Researcher: The target is an AraC family transcriptional regulator from Betaproteobacteria: MFLLLTYTRLGTDDIDKLQRARDLMQSHMDRALTIAYLSAAVGMNECKFKQGFRELFGAPPHRFLQELRMRRAWTLLESGSRVAQAAYAVGYEHPANFSVAFTRYFGRTPKSVR

The starting nanobody, numbered sequentially along its chain, is: QVQLQESGGGLVQAGGSLRLSCAASGNISSLDVMGWYRQAPGKEREFVAGIAFLGYAKYADSVKGRFTISRDNAKNTVYLQMNSLKPEDTAVYYCAVGENFASFYNREDLYWGQGTQVTVSS

Structure prediction before any mutation:
């Protein structure tokens, strides 16, 4: 059975580029990782990047990055990091915005996980 | 470095249900797609279902509407709820994990479980 990648035909080179972008999210999530930045970093058109990423990983890049950031933030808080430290480590400029996002995502405040 | 622990297989009558589980451990941080293949005697191993990290699921046409794949990322565990089972579903079911849907579909760089037998009697 052939798994169909809809809307975008991805070659082996495209798959490798998209995997590299995913790996950049994991290793550099504290940076400003916009579509423009990620697509340029791997040498891919933004439209193809967005569609291809969704087909390979099952989510838009920004939602995937948010998931990675929230999961790492949880680990940092469990290990004793302060809320602001966790926020900055996962790429939030403002700890208040981080706390809102974290609480919405997990249903618990960052402080409660510490 | 990747370990997959499958469970939940068995014998069931046609029309019945089974739920398979597969827990992944080891160096799995870059393995975003989990799922299931199956192999009936004398046939090639075939795709059943796969699920991405954030819950996007894909199914083989033969199981769509009857099987539901889900995952618990906190436990690194994938589940396959198999309802309305038919004798044609009889096979060894293999858990698999891979980097992305292309790797999963093309069977490139996948890690495999040992398989669990599902037998559906008429």

Modeller: Every structure and outcome here comes from computation, with nothing measured in an assay.

Researcher: What is the net effect on binding of changing the nanobody's Ser30 to Val, Leu54 to Asp and Ala102 to Gly?

Modeller: A large predicted loss, with no reliable pose. Leu54 in CDR2 normally rests against the target's Ala59, Arg63, Phe64 and Glu67, and Ala102 in CDR3 against its Ile15. Aspartate may suit that partly hydrophobic patch poorly, but the three substitutions cannot be separated.

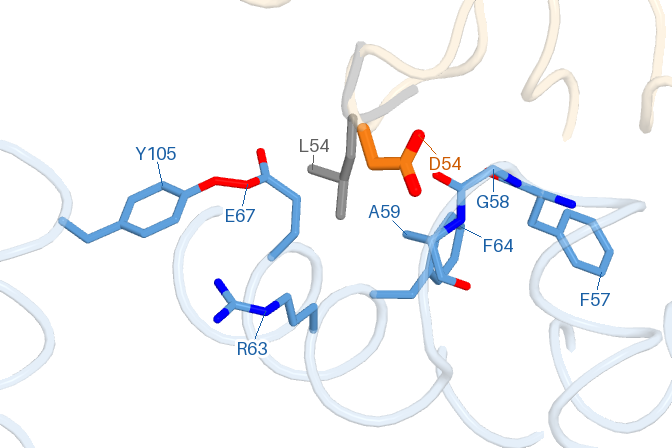
Leu54 to Asp, overlaid on the earlier pose, with the old side chain gray, the new one orange and target residues such as Phe64 and Glu67 blue. Only one of the repeated predictions is pictured each time, with dashes for its possible hydrogen bonds; the description keeps to bonds found in a majority of the models.

Researcher: Would Tyr56 to Phe bind more weakly than the parent sequence, or more strongly?

Modeller: Probably neither; the predictions are roughly equal. Both rings lie against the target's Gly58, so the hydroxyl seems dispensable. A new hydrogen bond from binder Asn73 to target Arg71 brings no evident gain.

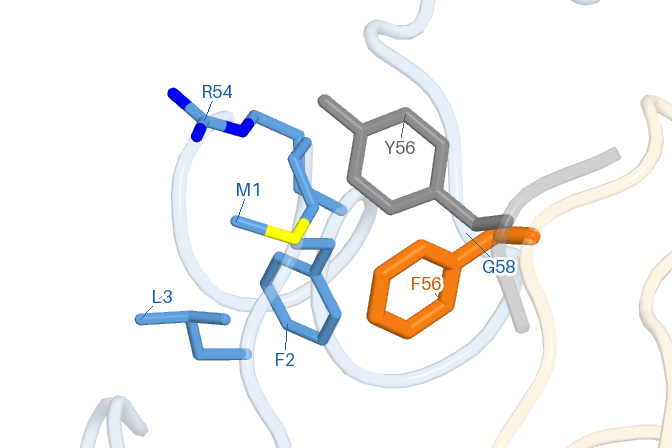
Tyr56 to Phe near the target's Arg54 and Gly58.

Researcher: Could Asp32 to Gln weaken the interaction?

Modeller: Yes, it is predicted to. Asp32 in CDR1 forms a salt bridge with the target's Arg22 and touches its Phe57 and Phe64. Neutral glutamine keeps only Phe64, and the pose shifts. Binder Glu99 takes over the bridge, but both it and binder Asn100 lose contact with target Gln19.

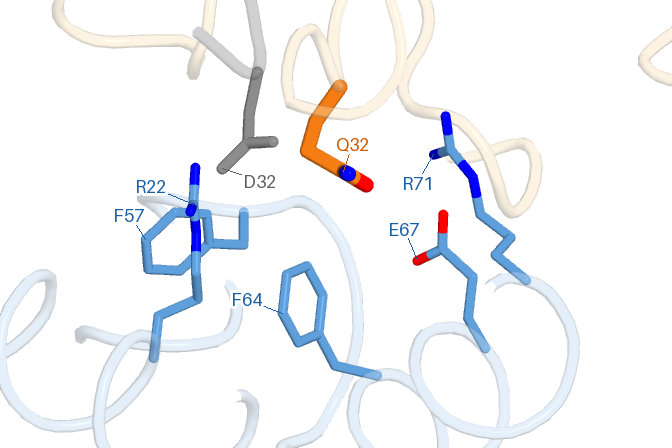
Asp32 to Gln with the target's Arg22, Phe57 and Phe64.

Researcher: Does combining Ser29 to Asp, Leu54 to Arg and Ala102 to Ile improve or worsen binding?

Modeller: It worsens predicted binding greatly, leaving no dependable pose. The design puts a positive charge near the target's Arg63, adds bulk by its Ile15, and alters a residue whose backbone bonds to its Arg22. Any of these might contribute.

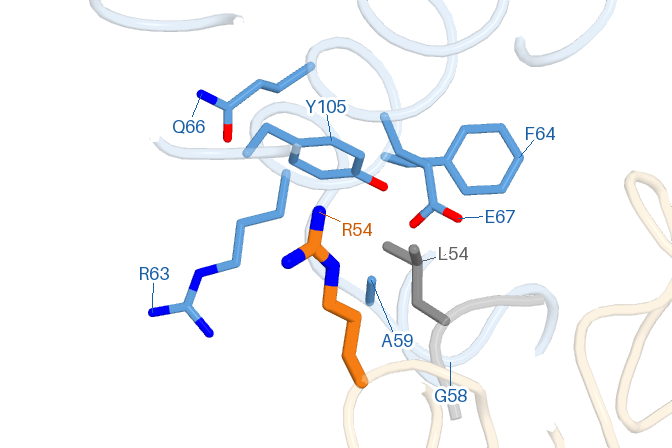
Leu54 to Arg with the target's Arg63, Phe64 and Glu67.

Researcher: Give me a call on Leu54 to Thr, Glu99 to Thr and Asn100 to Val: keep, cut or indifferent?

Modeller: Cut; predicted binding falls sharply and the placement becomes uncertain. In the parent sequence, Glu99 touches the target's Gln19 and Asn100 hydrogen-bonds to it, which a valine side chain cannot do. With Leu54 also replaced, I cannot single out a cause.

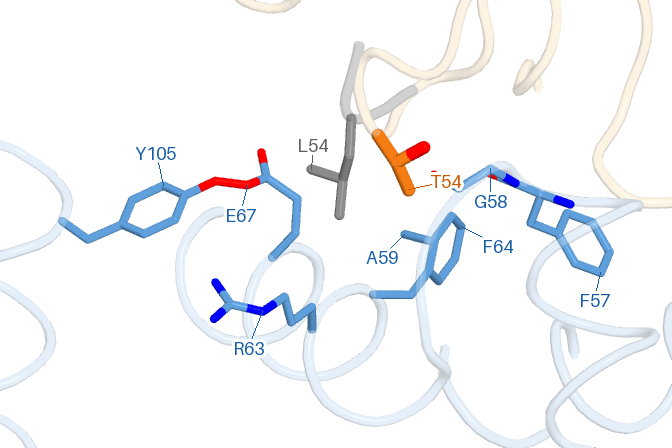
Leu54 to Thr, overlaid on the earlier pose, near the target's Ala59 and Phe64.

Researcher: What is the net effect of Leu54 to Val alone?

Modeller: A predicted loss. Valine still meets the target's Ala59, Phe64 and Glu67 and adds its Gly58, but no longer reaches Arg63. Since both side chains are hydrophobic, leucine's length and shape probably matter too.

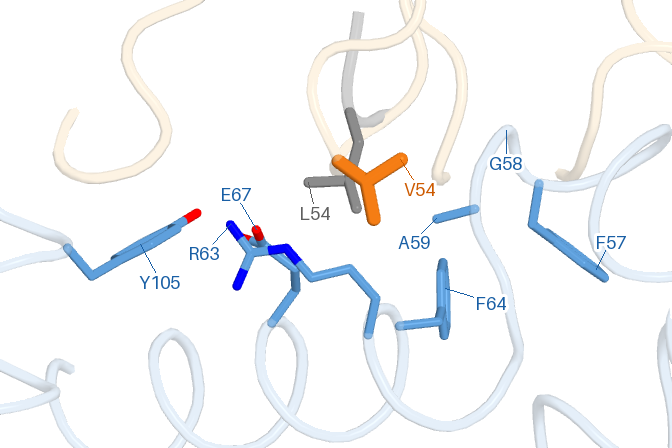
Leu54 to Val with the target's Gly58, Ala59, Arg63 and Phe64.

Researcher: Would Phe53 to Trp bind more weakly or more strongly?

Modeller: More weakly, by prediction. Phe53 sits against the target's Phe64 and Glu67. Tryptophan hydrogen-bonds to that glutamate and reaches target Arg71, but leaves Phe64. The new polar contact apparently fails to repay the lost hydrophobic one.

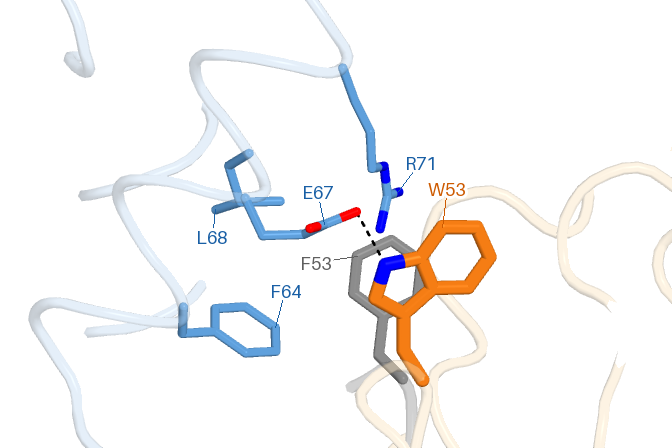
Phe53 to Trp with the target's Phe64, Glu67 and Arg71.

Researcher: Could Tyr105 to Leu weaken the interaction?

Modeller: Unlikely; it is predicted to strengthen it, and this design becomes the parent sequence. The CDR3 tyrosine lies against the target's Met1 and Leu3, whereas leucine only grazes its Leu3 and Leu4. These contacts do not explain the gain.

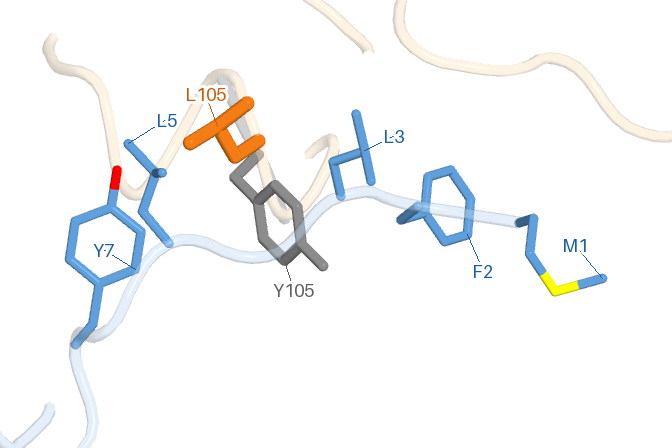
Tyr105 to Leu near the target's Met1 and Leu3.

Researcher: Can you tell me whether Ser30 to Gly improves or worsens binding?

Modeller: It worsens it in the prediction. Serine only brushes the target's Gln19, Arg22 and Asp23, but with glycine, neighbouring Ser29 loses its backbone hydrogen bond to that arginine. Serine may help hold the loop in position for this bond.

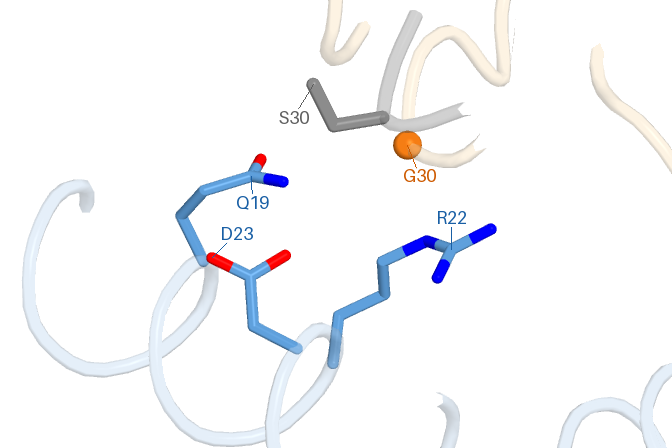
Ser30 to Gly with the target's Gln19, Arg22 and Asp23.

Researcher: Keep, cut or indifferent on Tyr56 to Thr?

Modeller: Keep; predicted binding improves, so it joins Leu105 in the parent sequence. Threonine stays against the target's Gly58 and adds a hydrogen bond to its backbone. Either that bond or the removal of a bulky ring could be helping.

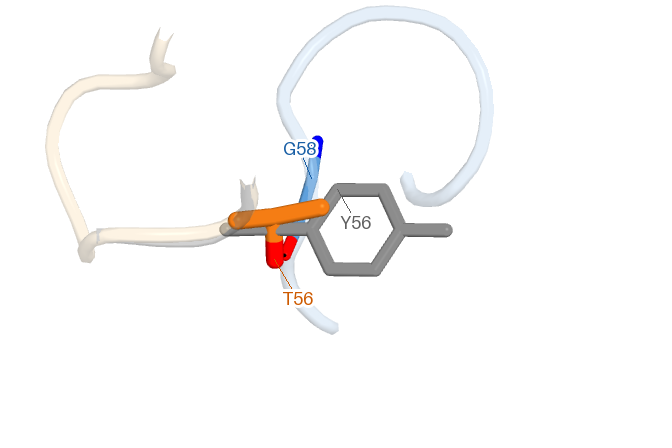
Tyr56 to Thr beside the target's Gly58.

Researcher: What is the net effect of Ser29 to Ile, Ser30 to Gly and Phe53 to Leu together?

Modeller: A predicted gain, and all three are carried forward. Ile29 trades the backbone bond to target Arg22 for contact with target Gln26. Leu53 retains the target's Phe64 and Glu67 while dropping Leu68, and binder Asp32 loses target Phe57. Gly30 was unfavorable alone, so either its cost depends on context or the others outweigh it. No one substitution can take the credit.

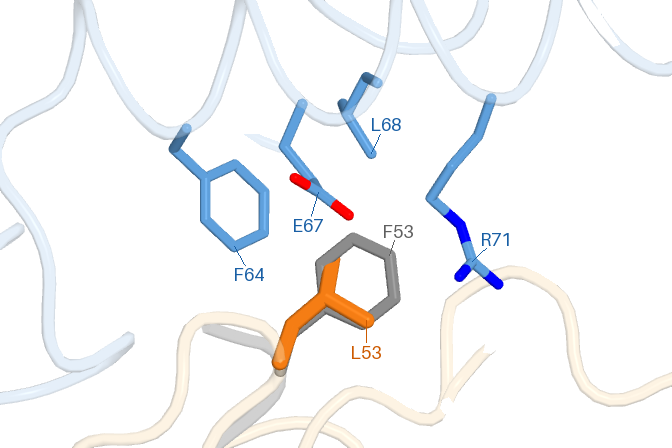
Phe53 to Leu with the target's Phe64, Glu67 and Leu68.

Researcher: Would Leu54 to Lys bind more weakly or more strongly?

Modeller: Far more weakly, the prediction says, with no trustworthy pose. Lysine might in principle pair with the target's Glu67, but it also brings charge toward its Arg63 and Phe64. Together with the valine result, this suggests the site needs nonpolar bulk shaped like leucine.

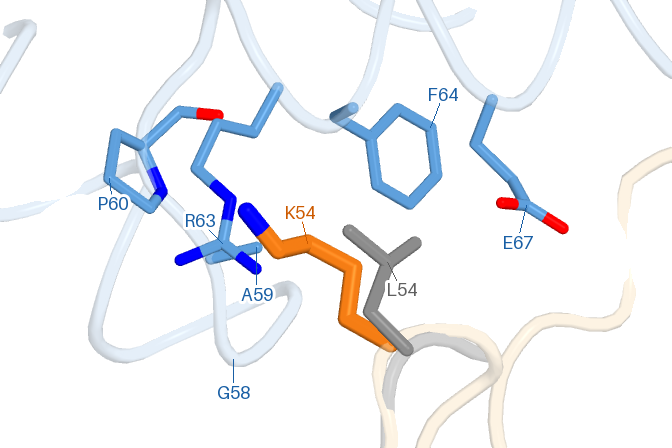
Leu54 to Lys, overlaid on the earlier pose, near the target's Arg63, Phe64 and Glu67.

Researcher: Could Ile29 to Lys, Gly30 to Ala and Leu53 to Phe weaken the interaction?

Modeller: Yes, predicted binding drops a long way. Lys29 leaves target Gln26 and sits near the like charge of target Arg22, while binder Asp32 loses its salt bridge there. Ala30 and Phe53 now touch target Arg71, and Phe53 is off target Phe64. Repulsion could drive the rearrangement, though this design does not isolate it.

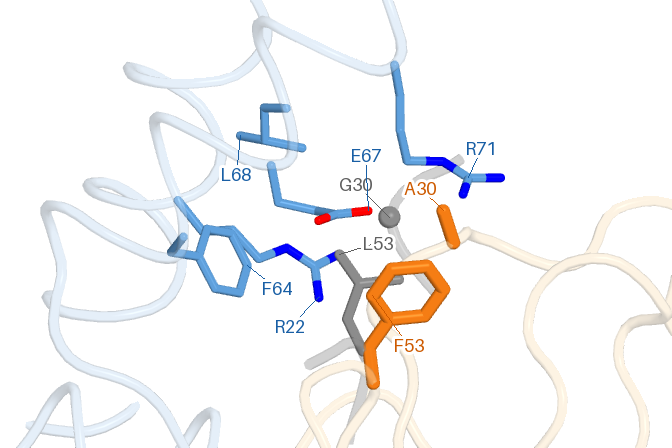
Leu53 to Phe and Gly30 to Ala with the target's Arg22, Phe64 and Arg71.

Researcher: Does Thr56 to Leu improve or worsen binding?

Modeller: Neither; it looks neutral in the prediction, and threonine stays. Leucine keeps the contact with target Gly58 without the hydrogen bond. Threonine's earlier gain may therefore owe more to shedding the aromatic ring than to that bond.

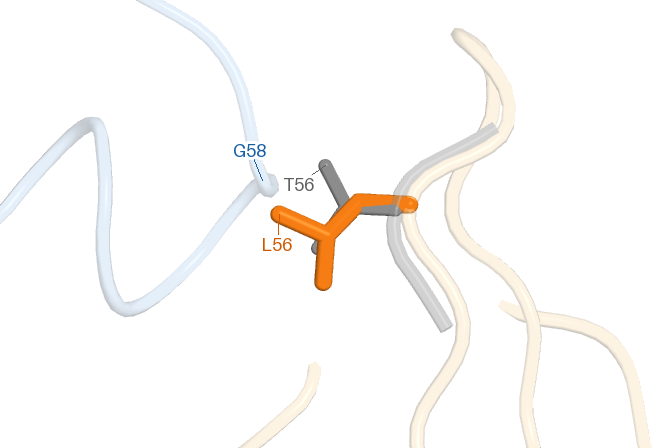
Thr56 to Leu beside the target's Gly58.

Researcher: What is your call on Phe101 to Arg?

Modeller: Indifferent; predicted binding is flat, and phenylalanine stays. Both residues touch the target's Leu56 and bond to it backbone to backbone, which may explain the tolerance. Arginine adds a hydrogen bond to the backbone of target Glu55, and binder Asn73 and Asn76 gain bonds too, while binder Ala102 loses target Ile15.

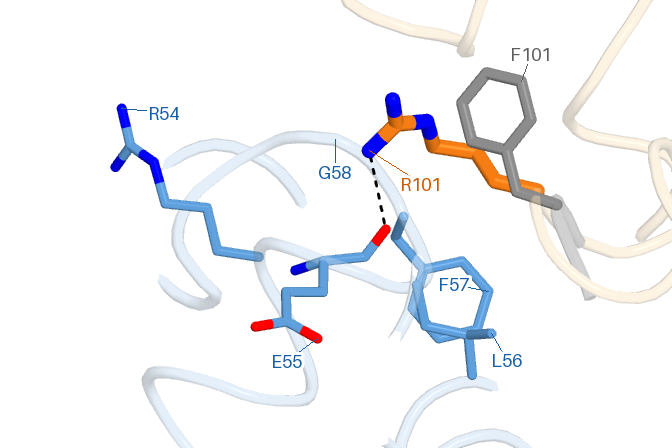
Phe101 to Arg with the target's Glu55 and Leu56.

Researcher: What is the net effect of reverting Gly30 to Ser?

Modeller: None is predicted, so glycine remains. Serine restores the backbone bond from binder residue 29 to target Arg22, yet without benefit. Perhaps that bond matters less now that Ile29 rests on target Gln26.

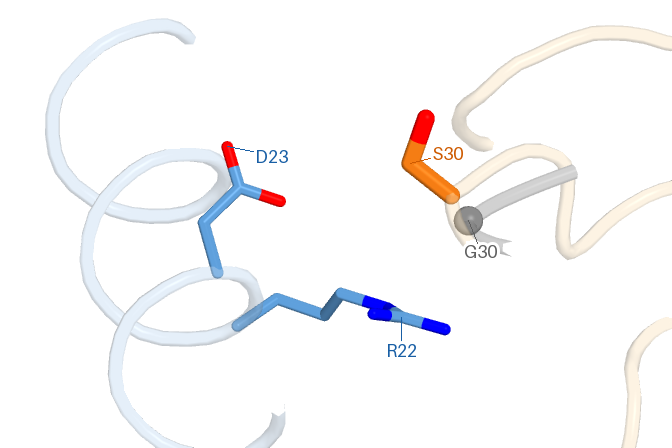
Gly30 to Ser near the target's Arg22 and Asp23.

Researcher: Would Asn100 to Leu bind more weakly or more strongly?

Modeller: Much more weakly in the prediction, which finds no convincing pose. Asparagine hydrogen-bonds to the target's Gln19 while nestling against its Leu56 and Phe57. Leucine is similar in size but cannot make that bond, so the amide is probably important despite its hydrophobic neighbours.

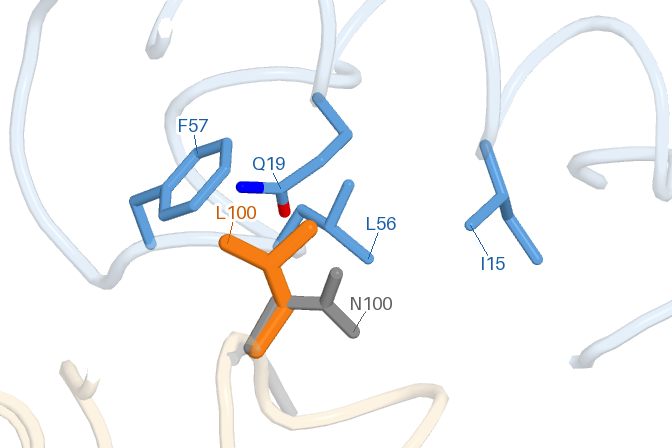
Asn100 to Leu, overlaid on the earlier pose, with the target's Gln19, Leu56 and Phe57.

Researcher: Could Asp32 to Gln weaken the interaction in the current parent sequence?

Modeller: Yes, and the predicted loss is large this time. Glutamine keeps target Phe64 but gives up the salt bridge to target Arg22, and binder Ile29 leaves target Gln26. New hydrogen bonds from the binder's Gly30 and Glu99 do not compensate. Both backgrounds point to a need for aspartate's charge.

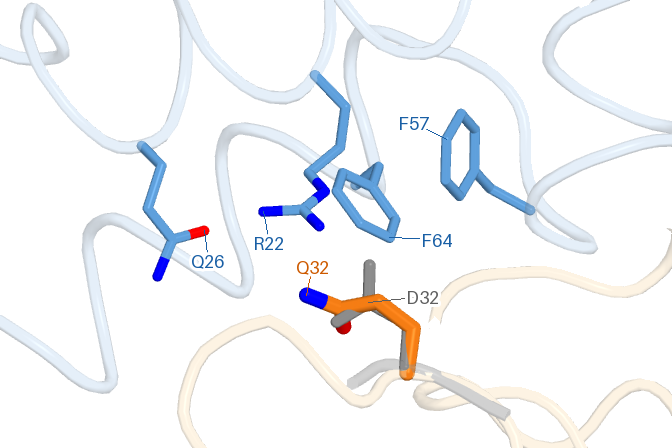
Asp32 to Gln with the target's Arg22, Gln26 and Phe64.

Researcher: Which design is best overall?

Modeller: The one carrying Ser29 to Ile, Ser30 to Gly, Phe53 to Leu, Tyr56 to Thr and Tyr105 to Leu. It has a confidently modelled interface and is predicted to bind far better than the start. Its sequence is: QVQLQESGGGLVQAGGSLRLSCAASGNIIGLDVMGWYRQAPGKEREFVAGIALLGTAKYADSVKGRFTISRDNAKNTVYLQMNSLKPEDTAVYYCAVGENFASFLNREDLYWGQGTQVTVSS

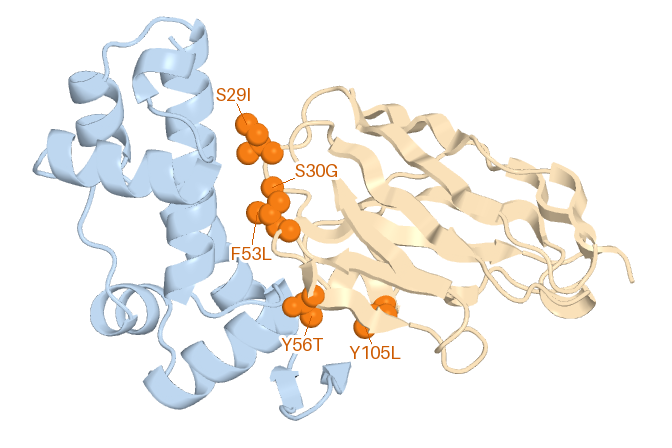
The final complex, with the target pale blue, the binder pale orange and side chains that differ from the start as orange spheres.

Researcher: What does this target want from a binder?

Modeller: The predictions favor three anchors on the nanobody: acidic Asp32 facing target Arg22, hydrophobic Leu54 across target Ala59, Arg63, Phe64 and Glu67, and the Asn100 amide bonding to target Gln19.

Around them, they favor threonine or leucine over an aromatic ring at binder position 56, and leucine over tyrosine at 105. Ile29 against target Gln26 and Leu53 against target Phe64 are supported only as a set with Gly30. Position 101 accepts phenylalanine or arginine, both keeping the backbone bond to target Leu56.

They argue against neutralizing Asp32, shortening or charging Leu54, making Asn100 nonpolar, placing tryptophan at 53 and, less certainly, bringing a positive charge near target Arg22.